Mutating a minibinder against a bacterial VapC toxin

The site on this target, a VapC family toxin from a bacterial type II toxin-antitoxin system, mixes greasy side chains with charged ones and exposed backbone. A binder has to cover the nonpolar surface while offering partners to the polar groups from which it strips water. All structures and binding effects described here came from computer prediction, not from experiments.

Target sequence: MEAILDTCTLIWLCCEPKNLSLKATETIDSVENSLSVSHVSIWEMALKQRSGKMVFPKPLRRWIFEQRAIWRFEWIPISLDHILRTTELPDHHNDPFDRLLIAQALKENIPIITPDVYIRQYPVETIW

Starting binder, 83 residues: MLPAFIDPNLNYLGVVEDRARDPEDRRRLRSVGERLRELRAQEDIDLREALRVFEEYKELALKYGAYRFAQVIQYAIEEVERQ

Computed backbone of the complex, before any changes:
């Protein structure tokens, strides 16, 4: 099974994995599952680093590629179709990063590992 | 890449500890944590000790169902061996 880590889940996996739910850690720990991270999450992290809302122990570029080498997750790039699909989503969630992540998950038919209850209002499978 | 593996291994230790029901294994995991912190503080990491710590940690991770994380530990072992 493939699963997308949302931004919060990615940060917790890398930095504070005790914050992950039991179901999230069991899903992540299953070697039969492949883990994916959207470029949307990296964009969100970059913006929050610039605004001072997130701090990383080294430059984000180096940190991200190290985490990928460690956890072996795969990228989901942003496509034009992903962007256009956000305009078609119901207004259950206002965060533009989460809306784009939901659009990607729906397009690719992939569940999201996320603690966010607002994402559950969409026809996307969530794991927590 | 070897120094980059230490913090992820320390960070996940709590997940493995929470699964460990055997008091002896919980003590071993606490020791793993202490030894990893000592390695992190070294300018030139003691490679023989790093290998011993990662091998013990991998055994405990597998015992308590942290199978992907055991692969993460294995990547650390391979990085030690490349030094």
């Amino acid at each position: 099974m493939e699963a997308i880590l949302d931004t919060c889940t990615l940060i917790w996996l890398c930095c504070e994995p005790k914050n992950l739910s039991l179901k999230a850690t069991e899903t992540i720990d299953s070697v039969e599952n492949s883990l994916s991270v959207s470029h949307v999450s990296i964009w969100e992290m970059a913006l929050k680093q610039r605004s001072g809302k997130m701090v990383f122990p080294k430059p984000l570029r180096r940190w991200i590629f190290e985490q990928r080498a460690i956890w072996r997750f795969e990228w989901i790039p942003i496509s034009l179709d992903h962007i256009l699909r956000t305009t078609e989503l119901p207004d259950h969630h206002n965060d533009p990063f989460d809306r784009l992540l939901i659009a990607q998950a729906l397009k690719e038919n992939i569940p999201i590992i996320t603690p966010d209850v607002y994402i559950r209002q969409y026809p996307v499978e969530t794991i927590w | 890449m070897l120094p980059a593996f230490i913090d992820p291994n320390l960070n996940y230790l709590g997940v493995v500890e929470d699964r460990a029901r055997d008091p002896e294994d919980r003590r071993r995991l606490r020791s793993v944590g202490e030894r990893l912190r000592e390695l992190r503080a070294q300018e030139d990491i003691d490679l023989r000790e790093a290998l011993r710590v990662f091998e013990e940690y991998k055994e405990l991770a597998l015992k308590y169902g942290a199978y992907r994380f055991a692969q993460v530990i294995q990547y650390a072992i391979e990085e030690v061996e490349r030094q």

The starting design, the first lead, met the target through helices 1 and 4. Each mutant was built on the current lead and compared with it.

The first mutant combined F5D in helix 1 with A66T in a loop, and was predicted to bind much more weakly. F5 had rested against target I70. The aspartate traded that contact for a salt bridge to target K58, but also sat near the like charge of target E66. Position 66 only grazed target D29 either way. Lost nonpolar contact and repulsion are plausible causes, though neither mutation was tested alone.

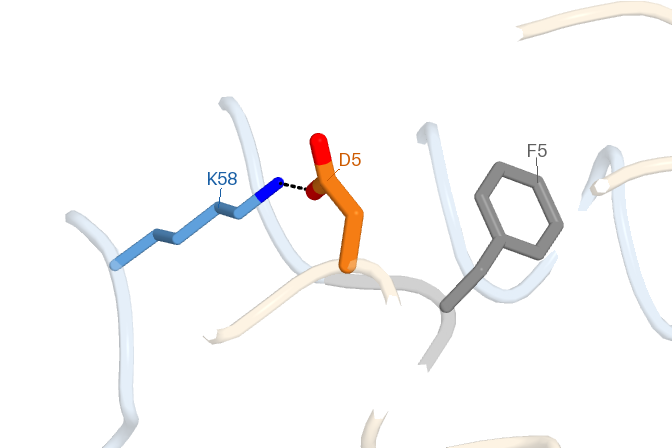
F5D near target K58, with the old binder overlaid on the new pose, the old side chain gray, the new one orange and target residues blue. Only one of the repeated predictions is pictured each time, with dashes for its possible hydrogen bonds; the text follows the consensus of the predictions, so the two can differ.

Y12W in helix 1 and V72N in helix 4 were together computed to be highly unfavorable. Y12 had touched target P17 and W71 and hydrogen-bonded to target D29. Tryptophan bonded to the backbone of target L13 instead, while binder V15 and R19 lost their hold on target T25. N72 kept the valine's contacts with target I70 and W71, but put a polar amide against them. Either change could have been responsible.

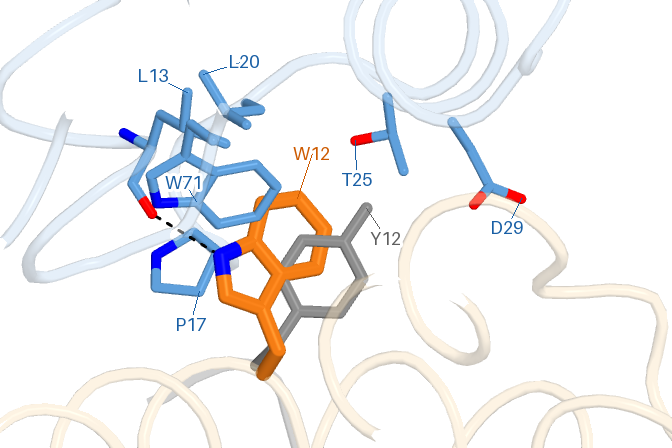
Y12W with target L13, P17, L20, T25, D29 and W71.

Q71E, in helix 4, was predicted to impair binding severely. Both side chains merely brushed target V31, so local contacts explain little. Elsewhere, binder Y12 switched its hydrogen bond from target D29 to the L13 backbone. The added negative charge may have been unwelcome in the region of that aspartate.

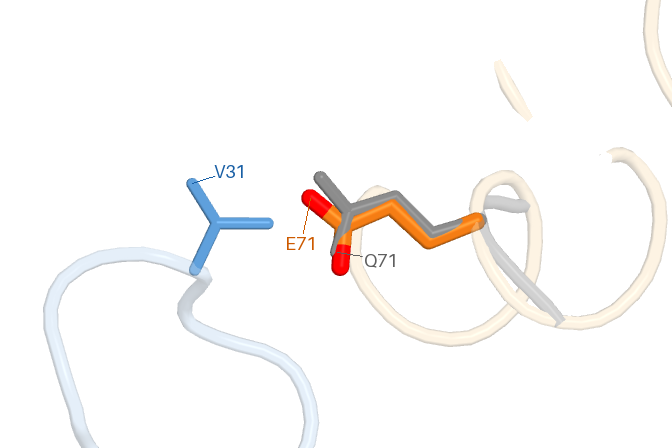
Q71E beside target V31.

For Y12R with Y67R in helix 4, the predicted effect was strongly negative. The mutations removed one ring from target P17 and W71 and another from the fringe of target D29 and V31. The mutant could not be placed reliably on the target, so its new contacts are unknown.

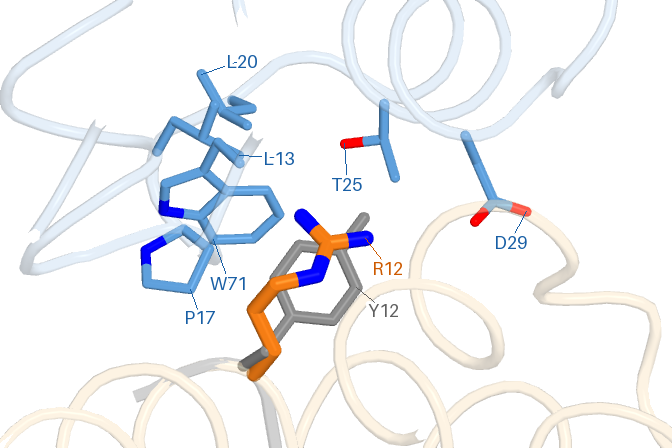
Y12R with target L13, P17, L20, T25, D29 and W71.

With V72A alone, the design was predicted to bind more weakly. Valine had spanned target I70 and W71, whereas alanine reached only I70, and the backbone of binder F69 lost its hydrogen bond to target D29. The valine's branches probably filled space that a single methyl group could not.

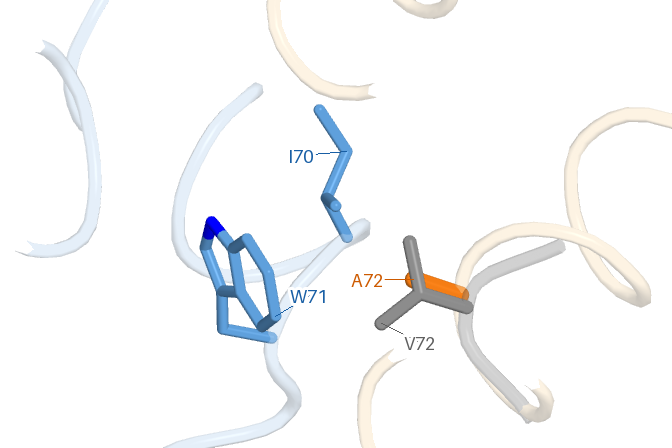
V72A next to target I70 and W71.

Y67G was predicted to improve binding, and this mutant became the current lead. The tyrosine had hardly engaged the target. With glycine, the backbone at binder positions 67 and 68 gained hydrogen bonds to target D29, and binder Y12 turned from D29 to target L13. Removing the ring may have let helix 4 settle more comfortably. A similar rearrangement accompanied Q71E, however, so the contacts alone do not explain the gain.

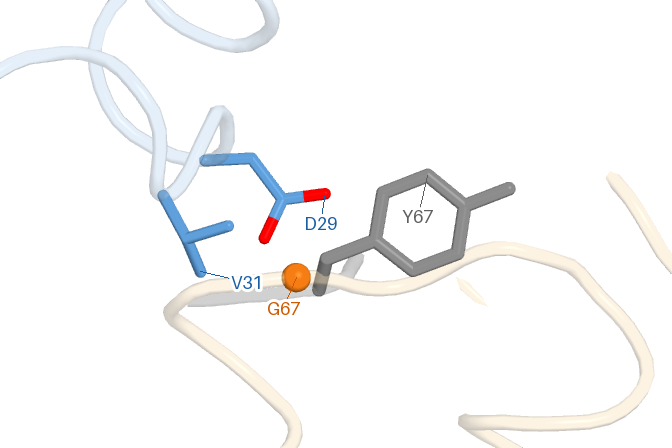
Y67G near target D29 and V31.

Pairing G65Y, in the loop before helix 4, with Y75E in that helix was computed to be very unfavorable. Y65 reached target T25 and D29, which glycine had scarcely approached, and E75 replaced a ring contact with a salt bridge to target R72. Meanwhile, binder F5 left target I70 and binder Y12 left target L13. The new interactions may have come at the cost of displacing helix 1.

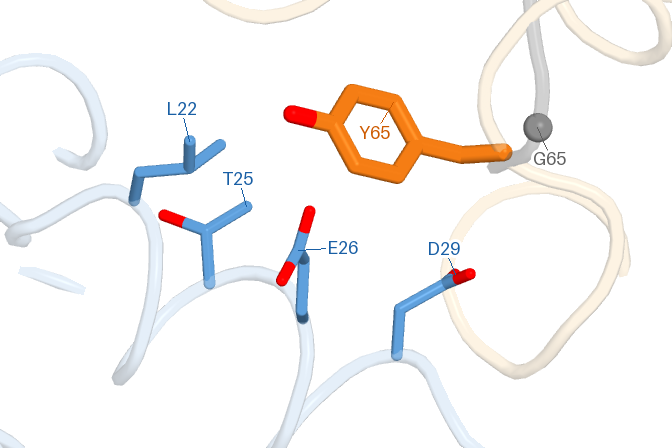
G65Y with target L22, T25, E26 and D29, the old binder overlaid on the new pose.

N11I, in helix 1, had a large negative predicted effect. The asparagine had hydrogen-bonded to the backbone of target C14 while touching target P17. Isoleucine lay against target C15 and P17 but could not form that bond, suggesting that nonpolar contact was a poor substitute here.

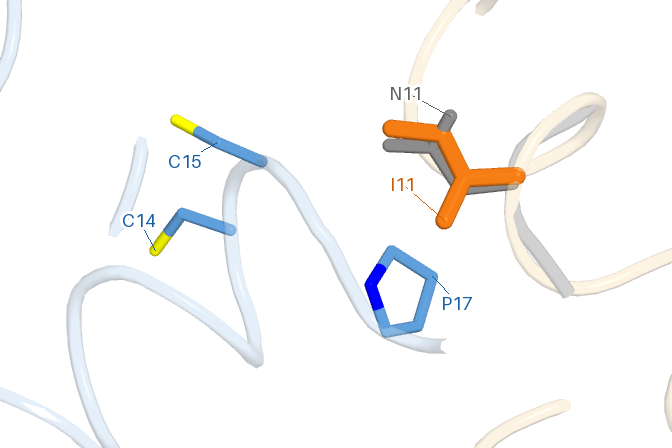
N11I with target C14, C15 and P17.

The double mutant Y12R and Y75R was predicted to bind far more weakly. R12 stayed against target P17 and W71 but lost the tyrosine's contact and hydrogen bond with target L13. R75 bonded to the backbone of target I70, yet placed its positive charge beside target R72. Both the loss and the repulsion could have contributed.

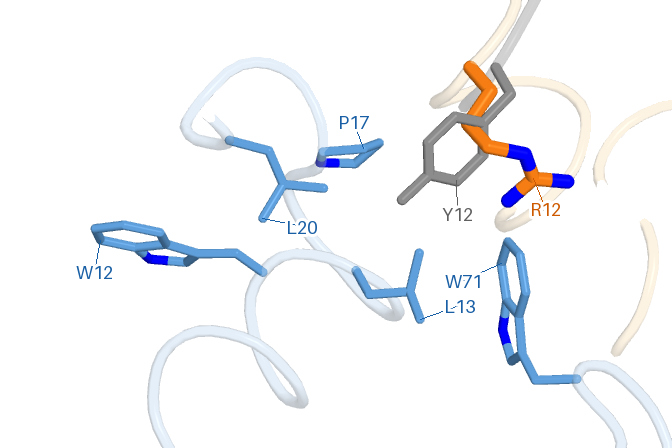
Y12R among target W12, L13, P17, L20 and W71.

P8A in helix 1 and F69L in helix 4 together had a positive predicted effect, and both were carried forward in the current lead. Alanine preserved the proline's contact with target I70. Leucine gave up the phenylalanine's contacts with target T25 and D29 and only skimmed target W71. Binder M1 now reached target I70 and binder Y12 regained its bond to target D29, although some binder backbone bonds to D29 disappeared. Alanine generally suits a helix better than proline, and leucine may have eased crowding, but their contributions cannot be separated.

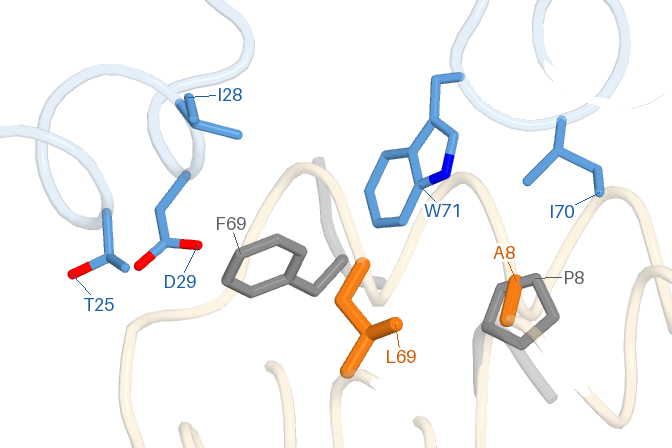
F69L and P8A with target T25, I28, D29, I70 and W71.

Combining N11T with R68Y in helix 4 was predicted to impair binding greatly. Threonine lost the bond to the target C14 backbone and the contact with target C15. R68 had hydrogen-bonded to the backbone of target I28, S30 and N33. Tyrosine kept its contacts with target I28, L35 and W71, but exchanged those bonds for one to the W71 backbone. Preserving bulk was apparently not enough for this pair.

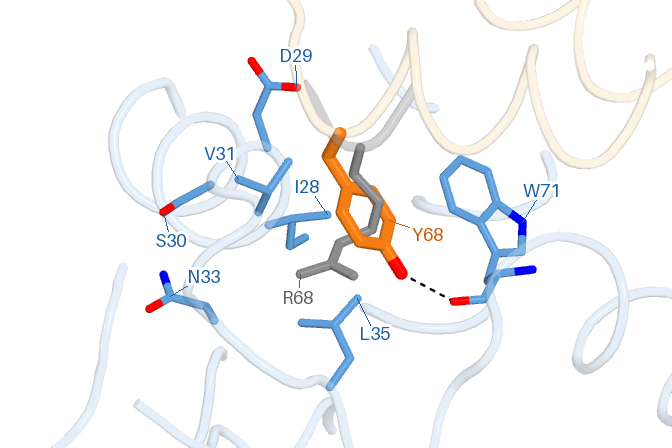
R68Y with target I28, D29, S30, V31, N33, L35 and W71.

Y12R and Y75R, now made on the updated lead, were computed to be strongly unfavorable. R12 retained the tyrosine's nonpolar contacts and formed a salt bridge with target D29, but binder N11 lost target C15 and binder V15 lost target P17. R75 again sat near the like charge of target R72. The salt bridge evidently did not offset the combined costs.

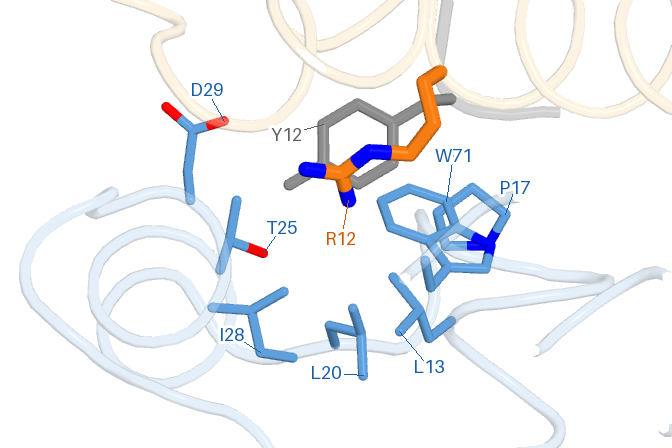
Y12R with target L13, P17, L20, T25, I28, D29 and W71.

A mutant carrying M1H at the N-terminus and V15Y in helix 1 was predicted to bind much more weakly. Histidine hydrogen-bonded to target E66 but dropped the methionine's contact with target I70. Y15 kept target T25 and reached D29 while abandoning P17 and K18, and the salt bridge between binder D18 and target K18 broke. The ring may have been too large, though M1H could share the blame.

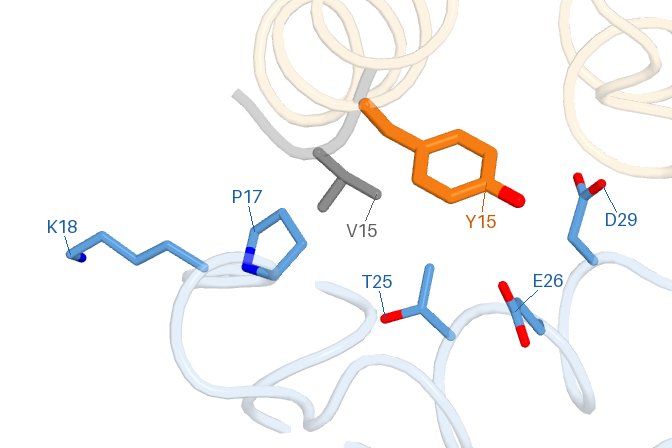
V15Y with target P17, K18, T25, E26 and D29.

The predicted effect of N11Y was negative. Tyrosine still touched target C15 and P17, but the bond to the C14 backbone was gone, and binder V15 and R19 came away from target T25. Every replacement tried at position 11 lost the C14 bond, which suggests that the asparagine's amide mattered.

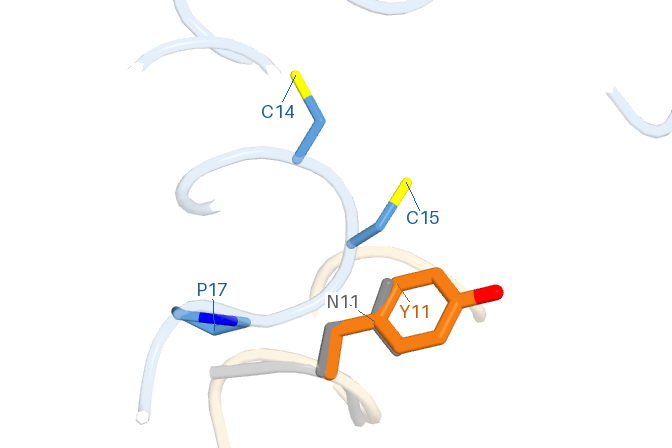
N11Y with target C14, C15 and P17.

R68Q was computed to be highly unfavorable. Glutamine remained against target I28 and D29 and kept the backbone-to-backbone bond with D29. It lost the arginine's bonds to the backbone of target I28, S30 and N33, along with contacts to L35 and W71. This single mutation suggests that arginine's long stalk and hydrogen-donating tip were both useful.

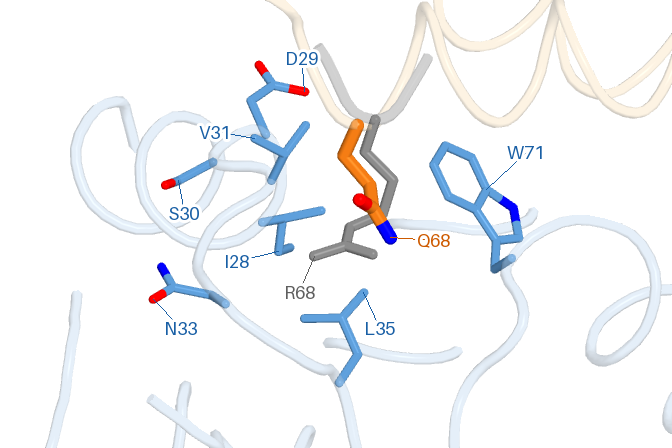
R68Q with target I28, D29, S30, V31, N33, L35 and W71.

V15I left predicted binding essentially unchanged, so the current lead was kept. Of the valine's partners, target P17, K18 and T25, isoleucine touched only P17, and binder R19 lost its bond to T25. A slightly larger branched side chain seemed tolerable despite those losses.

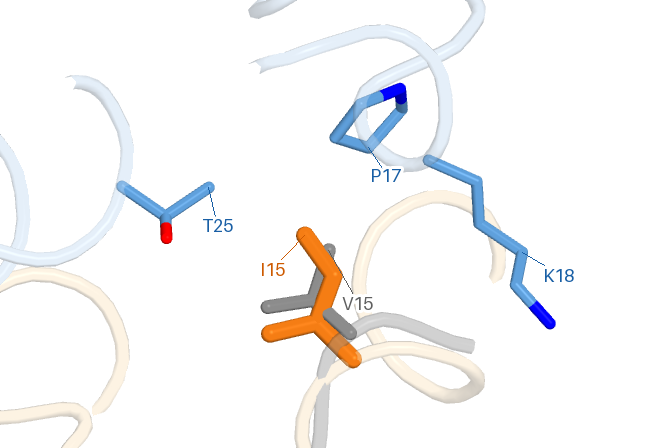
V15I with target P17, K18 and T25.

The best design overall carried P8A, Y67G and F69L. It was predicted to bind far more tightly than the starting design, with a confidently modelled interface.

Final binder: MLPAFIDANLNYLGVVEDRARDPEDRRRLRSVGERLRELRAQEDIDLREALRVFEEYKELALKYGAGRLAQVIQYAIEEVERQ

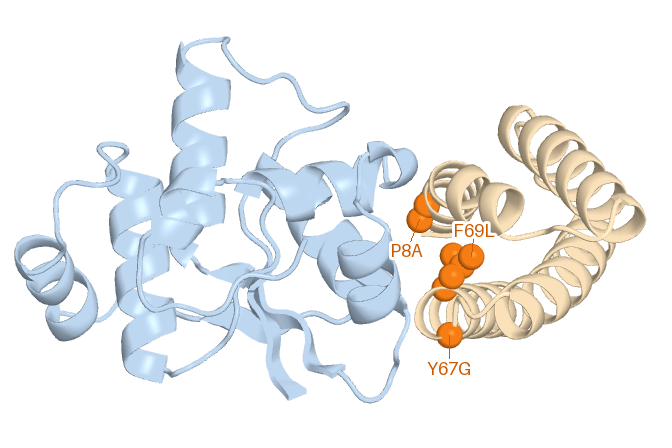
The final complex, with the target pale blue, the binder pale orange and side chains that differ from the start as orange spheres.

For this target, the predictions favor a binder that satisfies exposed backbone while covering the nonpolar surface beside it. Single mutations give the clearest support to asparagine at 11 for the target C14 backbone, arginine at 68 for the target backbone at I28, S30 and N33, and valine at 72 over target I70 and W71. They also favor glycine over tyrosine at 67, and accept valine or isoleucine at 15 against target P17.

Evidence from paired mutations is less certain, but favors nonpolar M1, F5 and A8 around target I70, leucine at 69, tyrosine at 12 between target P17, W71 and D29, and tyrosine at 75 against target R72. The predictions argue against glutamate at 71, like charges near target E66 or R72, and giving up close-fitting contacts or backbone hydrogen bonds for extra bulk or a new salt bridge.